Shaping a nanobody against an RNase H domain

A leucine at the end of a helix lies in the midst of this site, on an RNase H type-1 domain-containing protein. Around it are helical surfaces and a loop rich in charged residues. Nothing here was made or tested in a laboratory: the structures and the effects on binding are all predictions.

The target: MKRIDIYIYTACHARKTGPAVYRAILEYVTVKTNLLIDEGKIEDTTKNRAVVEAALRALHRIKKGERMEITIHTESEYFIRILKDLNRYAGADWQKANKQNIKNADLWKQIYVFATLHKLRADLNLDKYNCKTILEGRLTDD

The starting nanobody: QVQLVETGGGLVQPGGSLRLSCTASGFTFSDYIMTWYRQAPGKQRELVAVISTDNGLTNYTDSVRGRFTISRDNTKNMVYLQMNSLKPEDTAVYYCNVVELNSWGQGTQVTVSS

Backbone model:
């Protein structure tokens, strides 16, 4: 099974909602390492939502018609936790025990579609591409 | 401008077959994953089938696996759902959907009843 590694970087300083910037680096190794960079801004978001949105935007860049093993690398323990239990949330109709939807359910439903086609997992991003400081600078430069 | 139009629903007996069609316009159809959802009365929409950008990769919810087949024709901008061995629990409104664009059709009613 072919592999894609997606390294997610976000910067967001909002206490409620506010702007965020992201960079997603999609790594696909054949005879050489191929990189695709997807980056931009996300308006009116939270720290947690920005990570999910960045991951979803990166997943939409994958246009291959074959099953892939996709690892999403992030610093977000929130993202890793929800992705690990994604099938359970889908089976519970995206609801908590109190019948309220989980936070960001609209985005997690979209990620779930990719999880039905591909093997998705999440892991820590140990700043492999050295983008953490640069991205924080981009948020403040605006 | 994104439009999705479902057709092919109807009334069938248990064990019967139907083929649903979805005509897509307003976007580059071959670039997008297509899905079928269904909604039974009093329930939320549930995912039924998903197809990647071509016919090479599909998946199904467990209750329809082996009975339903999703396919697409990128030259006609069409996605299909072949439904065989229909059961009363398959009764629902069926929707095609482009998840990336959050776009839905109007739906087509499928009723499986004696």
């Amino acid at each position: 099974m072919k592999r894609i590694d997606i390294y997610i970087y976000t910067a967001c300083h909002a206490r409620k909602t506010g702007p965020a910037v992201y960079r997603a680096i999609l790594e696909y190794v054949t005879v050489k390492t191929n990189l695709l960079i997807d980056e931009g801004k996300i308006e009116d978001t939270t720290k947690n939502r920005a990570v999910v949105e960045a991951a979803l935007r990166a997943l939409h860049r994958i246009k291959k018609g074959e099953r892939m093993e996709i690892t999403i690398h992030t610093e977000s323990e929130y993202f890793i936790r929800i992705l690990k239990d994604l099938n359970r949330y889908a089976g519970a109709d995206w609801q908590k025990a109190n019948k309220q939807n989980i936070k960001n359910a609209d985005l997690w439903k979209q990620i779930y579609v990719f999880a039905t086609l591909h093997k998705l997992r999440a892991d820590l991003n140990l700043d492999k591409y050295n983008c953490k400081t640069i991205l924080e600078g981009r948020l403040t430069d605006d | 401008q994104v439009q999705l139009v479902e057709t092919g629903g109807g009334l069938v007996q248990p064990g019967g077959s139907l083929r649903l069609s979805c005509t897509a316009s307003g976007f580059t159809f071959s670039d997008y994953i297509m899905t079928w959802y269904r909604q039974a009365p009093g329930k939320q929409r549930e995912l039924v089938a998903v197809i990647s950008t071509d016919n090479g990769l599909t998946n199904y919810t467990d209750s329809v696996r082996g009975r339903f087949t999703i396919s697409r024709d990128n030259t006609k901008n069409m996605v299909y759902l072949q439904m065989n061995s229909l059961k009363p629990e398959d009764t629902a409104v069926y929707y095609c959907n482009v998840v990336e664009l959050n776009s839905w059709g109007q739906g087509t009613q499928v009723t499986v009843s004696s």

Numbering runs sequentially along each chain, without an antibody scheme. Every substitution is in the binder, and each design is compared with the best so far, called the reference.

What does T58->V do in CDR2, where the threonine only grazes that leucine, target L117? The ranking is essentially unchanged, and the reference stays. Valine grazes L117 too, which suggests that the threonine's hydroxyl matters little.

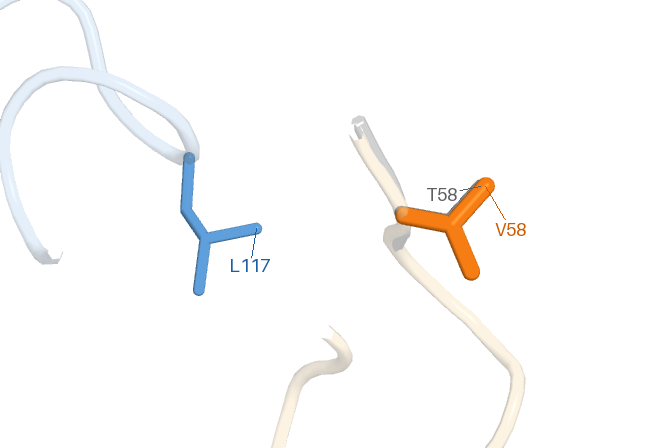
T58->V beside target L117, with the old side chain gray, the new one orange and target residues blue. Only one of the repeated predictions is pictured each time, with dashes for its possible hydrogen bonds; the text counts only contacts that most of the models share.

CDR2's V50 rests against target V113 and L117, so what comes of V50->I? The modelled interaction gets much weaker, with no reliable pose. This hydrophobic contact may be too snug for an extra carbon.

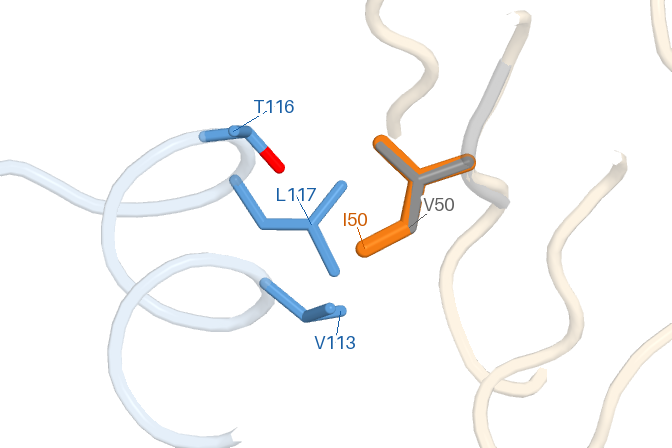
V50->I laid onto the earlier pose, with target V113, T116 and L117.

How about D54->L, at a CDR2 aspartate that just brushes target G65? The design ranks far worse and cannot be placed with confidence. So faint a contact explains little, though a bulky, greasy residue may suit this turn poorly.

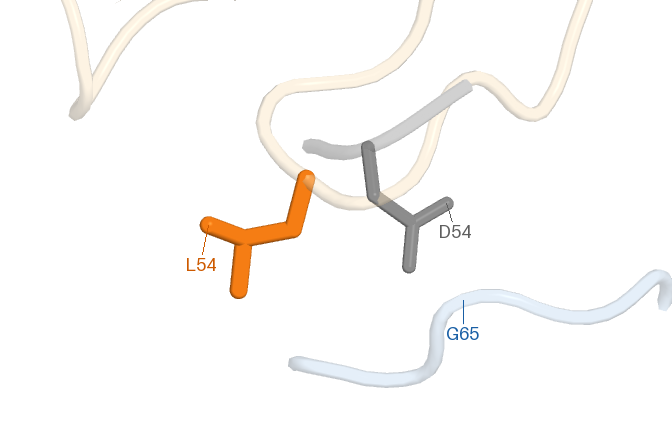
D54->L near target G65.

Back at the edge of target L117, what happens with T58->Y? It is predicted to strengthen binding, and becomes the reference. The tyrosine still hardly reaches L117, but binder S52 gains a hydrogen bond to the backbone of target K64. The benefit may be indirect, through the way CDR2 sits.

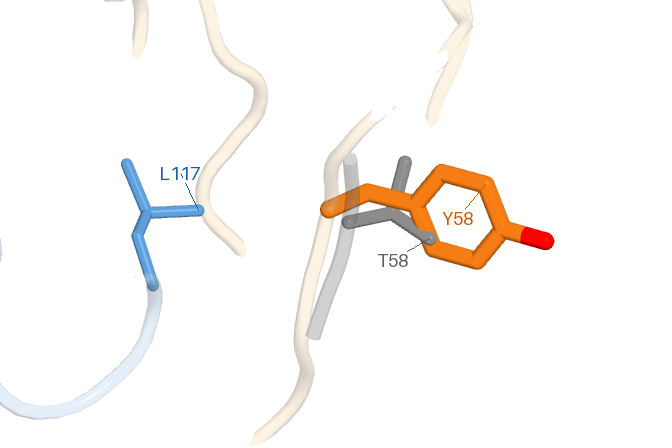
T58->Y next to target L117.

Binder L57 lies against target G65, E66, R67 and L117. What follows from L57->R/Y58->T, which also restores the neighboring threonine? The pair is expected to hurt badly, and no dependable pose emerges. Since the starting design docks with T58, arginine is the likely cause, perhaps because it brings positive charge close to target R67.

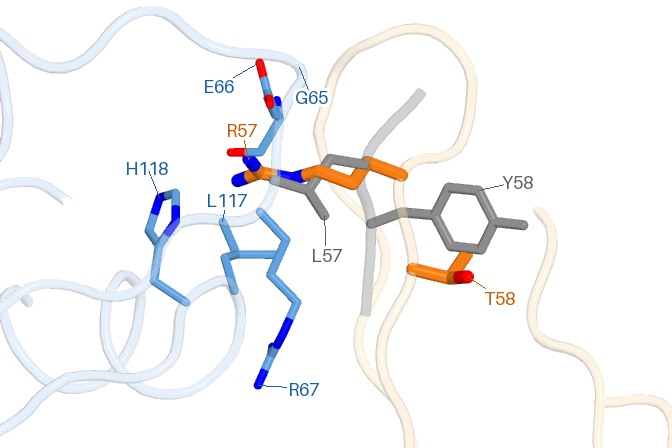
L57->R/Y58->T with target G65, E66, R67, L117 and H118.

And L57->Y alone, in that same niche between the target's loop and L117? It is predicted to destabilize the complex severely, leaving the binder's placement uncertain. A broad, rigid ring probably cannot fit where leucine does.

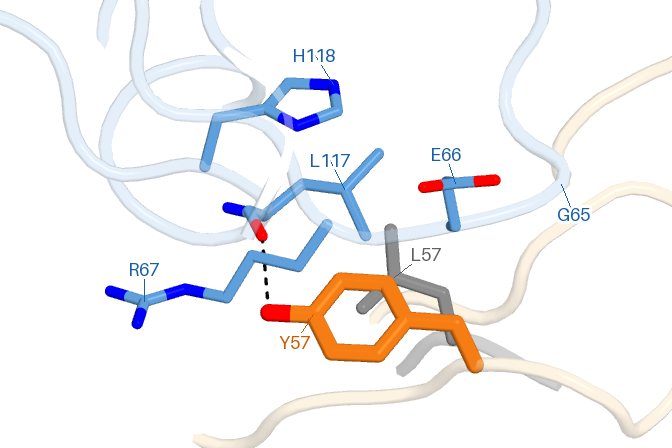
L57->Y among target G65, E66, R67, L117 and H118.

In CDR3, E100 touches target H60 and forms a salt bridge with target K63. What is the effect of E100->Y? The modelled interaction gets stronger, and this is the new reference. The tyrosine lies against target L56, R57 and H60, with a backbone hydrogen bond to Q110. Binder Y32 now meets H60, binder N102 meets Q110, and binder V99 trades Q110 for F114. This wider packing apparently outweighs losing both the salt bridge and the S52 hydrogen bond.

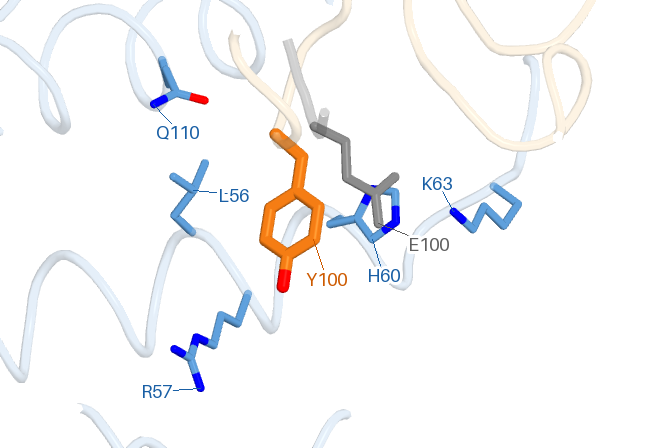
E100->Y with target L56, R57, H60, K63 and Q110.

Binder T53 hydrogen-bonds to the backbone of target K63, while D54 skims target G65. Where does T53->L/D54->S lead? It ranks better and is carried forward as the reference. Leucine gives up the hydrogen bond and leans on K63, plausibly using the lysine's hydrocarbon stretch, while serine stays in light contact with G65. Either substitution, or both, could be responsible.

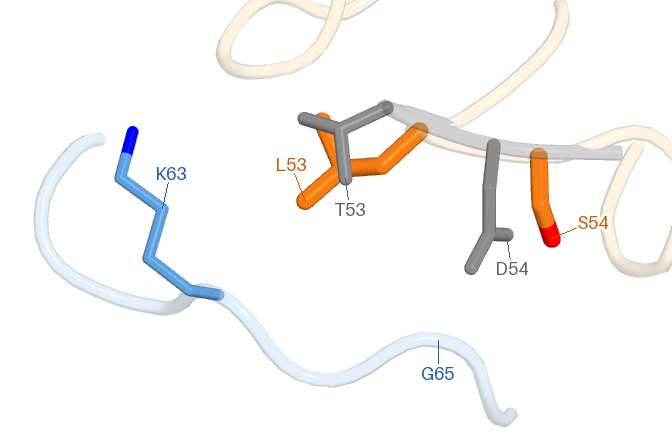
T53->L/D54->S beside target K63 and G65.

What about Y32->M/T35->M in CDR1, where the tyrosine meets target H60 and the threonine meets target V113? Together they are predicted to weaken binding greatly. M35 still reaches V113, but M32 finds no lasting partner. Binder D31 loses its backbone hydrogen bond to K63, V50 loses V113, and V99 loses F114. A missing ring or crowding at position 35 could each disturb the fit.

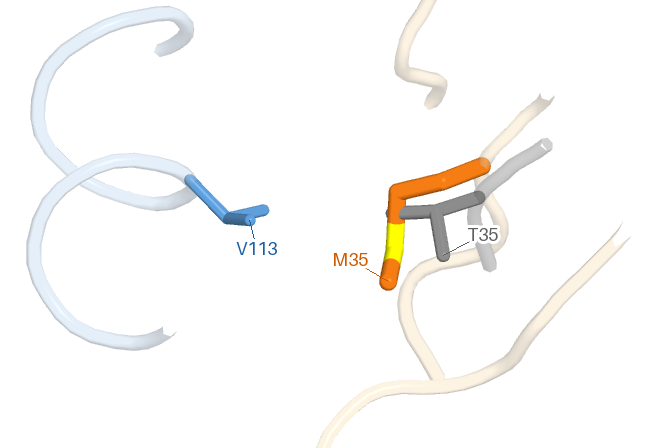
T35->M against target V113.

Binder S52 lightly touches target K64 and L117, near L57 in its niche. How does S52->I/L57->A fare? It ranks far worse, without a trustworthy pose. Alanine may leave the niche empty and isoleucine may crowd the loop, but the two effects cannot be separated.

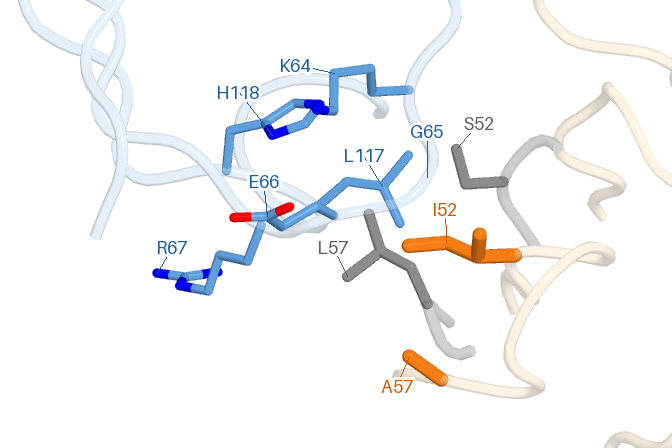
S52->I/L57->A with target K64, G65, E66, R67, L117 and H118.

Binder Y32 and Y100 share target H60, and Y100 also reaches L56, R57 and Q110. What does Y32->S/Y100->F bring? The modelled interaction gets weaker. Serine holds no steady contact, phenylalanine only grazes H60 and Q110, and binder N102 leaves Q110. The ring at 32 or the hydroxyl at 100 may help seat CDR3, and this pair cannot tell us which.

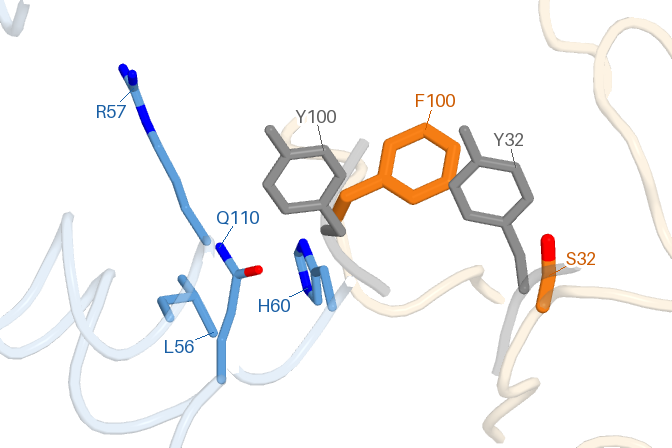
Y32->S/Y100->F with target L56, R57, H60 and Q110.

What if the only substitution is Y32->V, at the residue resting on target H60? A large destabilization of the complex is predicted. Valine makes no persistent contact, binder Y100 loses target R57, and binder N102 loses Q110. The CDR1 ring therefore seems to support CDR3 as well as touching the target.

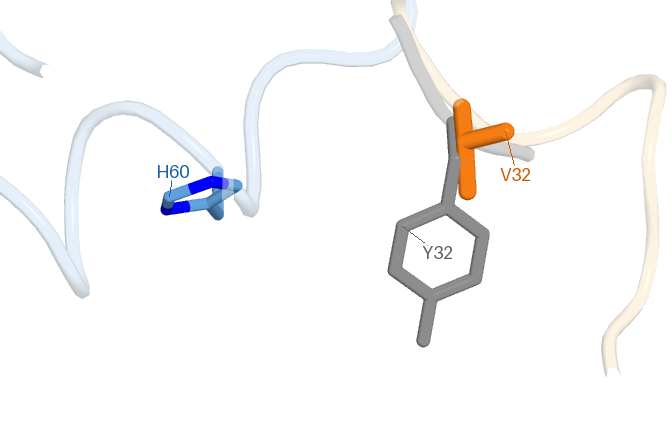
Y32->V near target H60.

Now take Y100->S, at the tyrosine spanning target L56, R57, H60 and Q110: what happens? This is expected to hurt. Serine keeps only H60, and binder N102 again parts from Q110. A hydroxyl without the ring is probably too small to cover this patch.

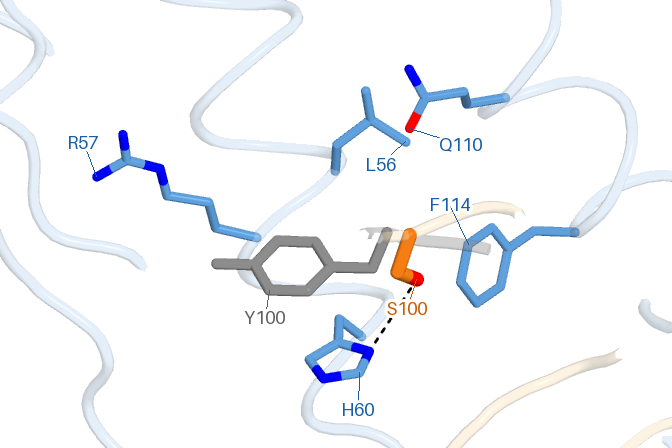
Y100->S with target L56, R57, H60, Q110 and F114.

How does Y32->E behave, putting an acid where the ring meets target H60? Predicted binding weakens sharply. Glutamate scarcely reaches the histidine. Binder S52 settles against L117, but V99 loses F114, and both the Y100 hydrogen bond and the N102 contact with Q110 disappear. Again, CDR3 appears to depend on the ring.

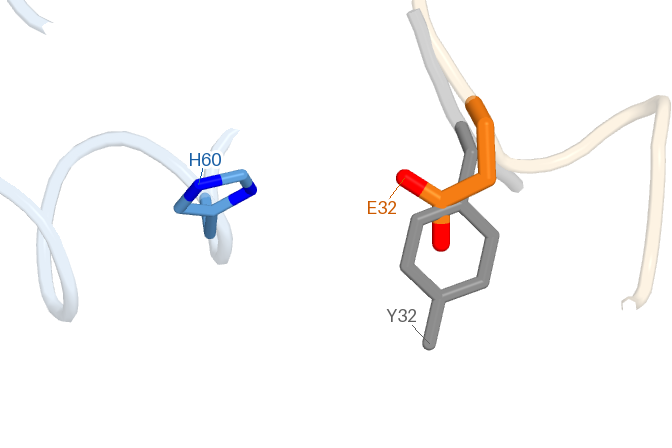
Y32->E near target H60.

What of L57->I, an isomer of the leucine that touches target G65, E66, R67 and L117? The design ranks far worse. Isoleucine keeps the other partners but misses R67. Branching nearer the backbone probably changes its reach, so shape seems to count here as well as hydrophobicity.

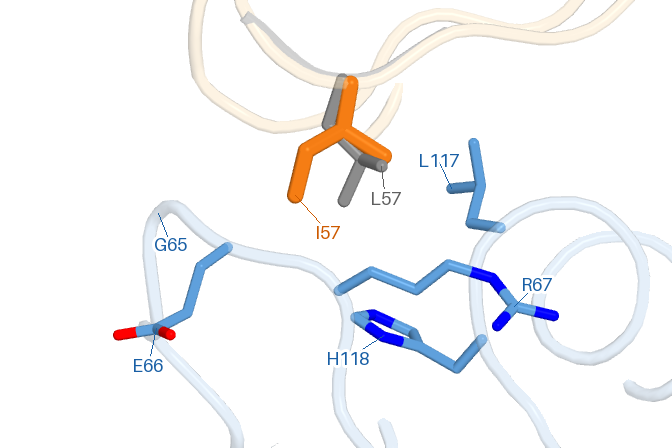
L57->I among target G65, E66, R67, L117 and H118.

With binder S52 skimming target K64 and L117, and L57 nestled against the target's loop, what does S52->L/L57->S do? The swap is expected to hurt greatly, and yields no convincing pose. Leucine at 52 apparently cannot stand in for leucine at 57, though it may also do harm of its own.

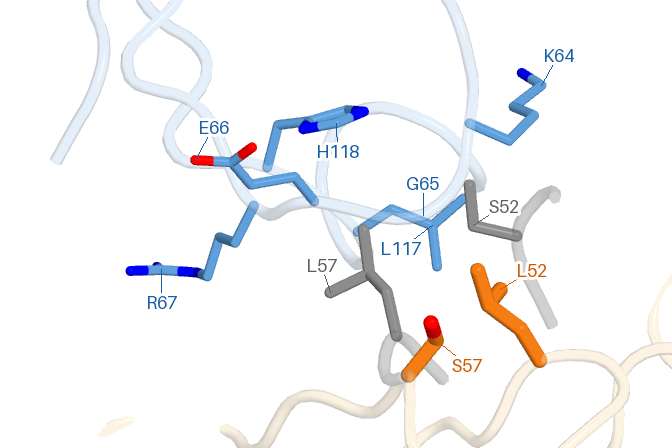
S52->L/L57->S with target K64, G65, E66, R67, L117 and H118.

Binder L57 still contacts target G65, E66, R67 and L117, but positions 53, 54 and 100 have changed since L57->Y was tried. How does that substitution do now? Once more the modelled interaction is much weaker and the pose unresolved. The difficulty seems to belong to the niche itself.

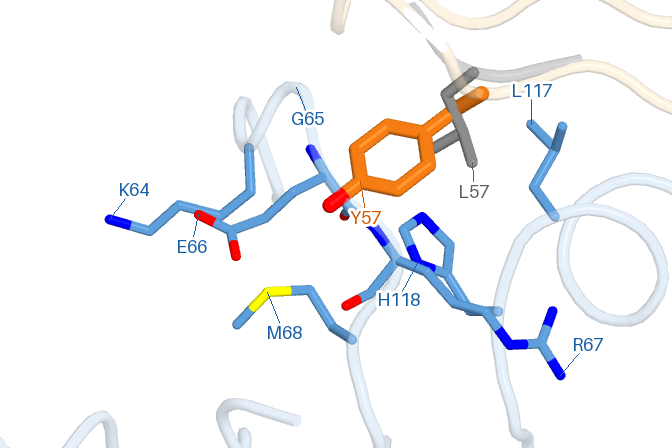
L57->Y laid onto the earlier pose, with target K64, G65, E66, R67, M68, L117 and H118.

The best design overall carries T53->L/D54->S/T58->Y/E100->Y. It ranks far better than the start, and its interface is predicted with confidence.

Its sequence: QVQLVETGGGLVQPGGSLRLSCTASGFTFSDYIMTWYRQAPGKQRELVAVISLSNGLYNYTDSVRGRFTISRDNTKNMVYLQMNSLKPEDTAVYYCNVVYLNSWGQGTQVTVSS

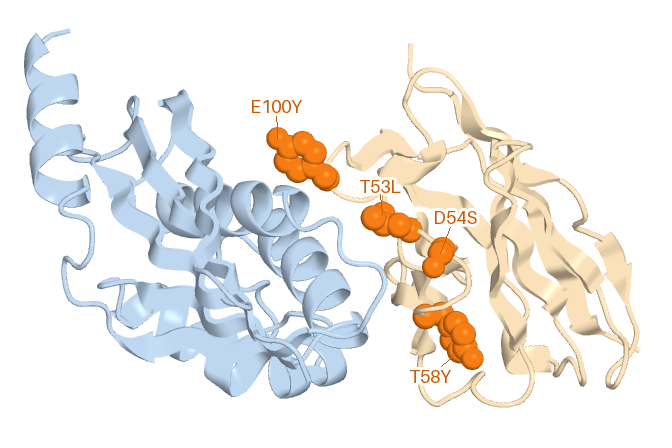
The whole final complex, with the target pale blue, the binder pale orange and side chains that differ from the start as orange spheres.

So what does this target want? The predictions favor a closely fitted hydrophobic surface over target Y112, V113, F114 and L117, supplied by binder I33, T35, L47, V50 and V99. Binder D31 and N59 add hydrogen bonds to target K63 and T116. At binder position 57, between the target's loop and L117, leucine outranks every alternative tried. Around target H60, tyrosines are favored at both 32 and 100, with binder N102 alongside on Q110. At the margins, the predictions prefer tyrosine at 58 and the combination of leucine at 53 with serine at 54.

They argue against enlarging V50, placing leucine at 54, reshaping L57 or giving up either ring at H60. Added bulk at 35 or 52 is also suspect, though it was only tried alongside other substitutions. On this site, well-fitted packing is predicted to be worth more than the salt bridge to target K63.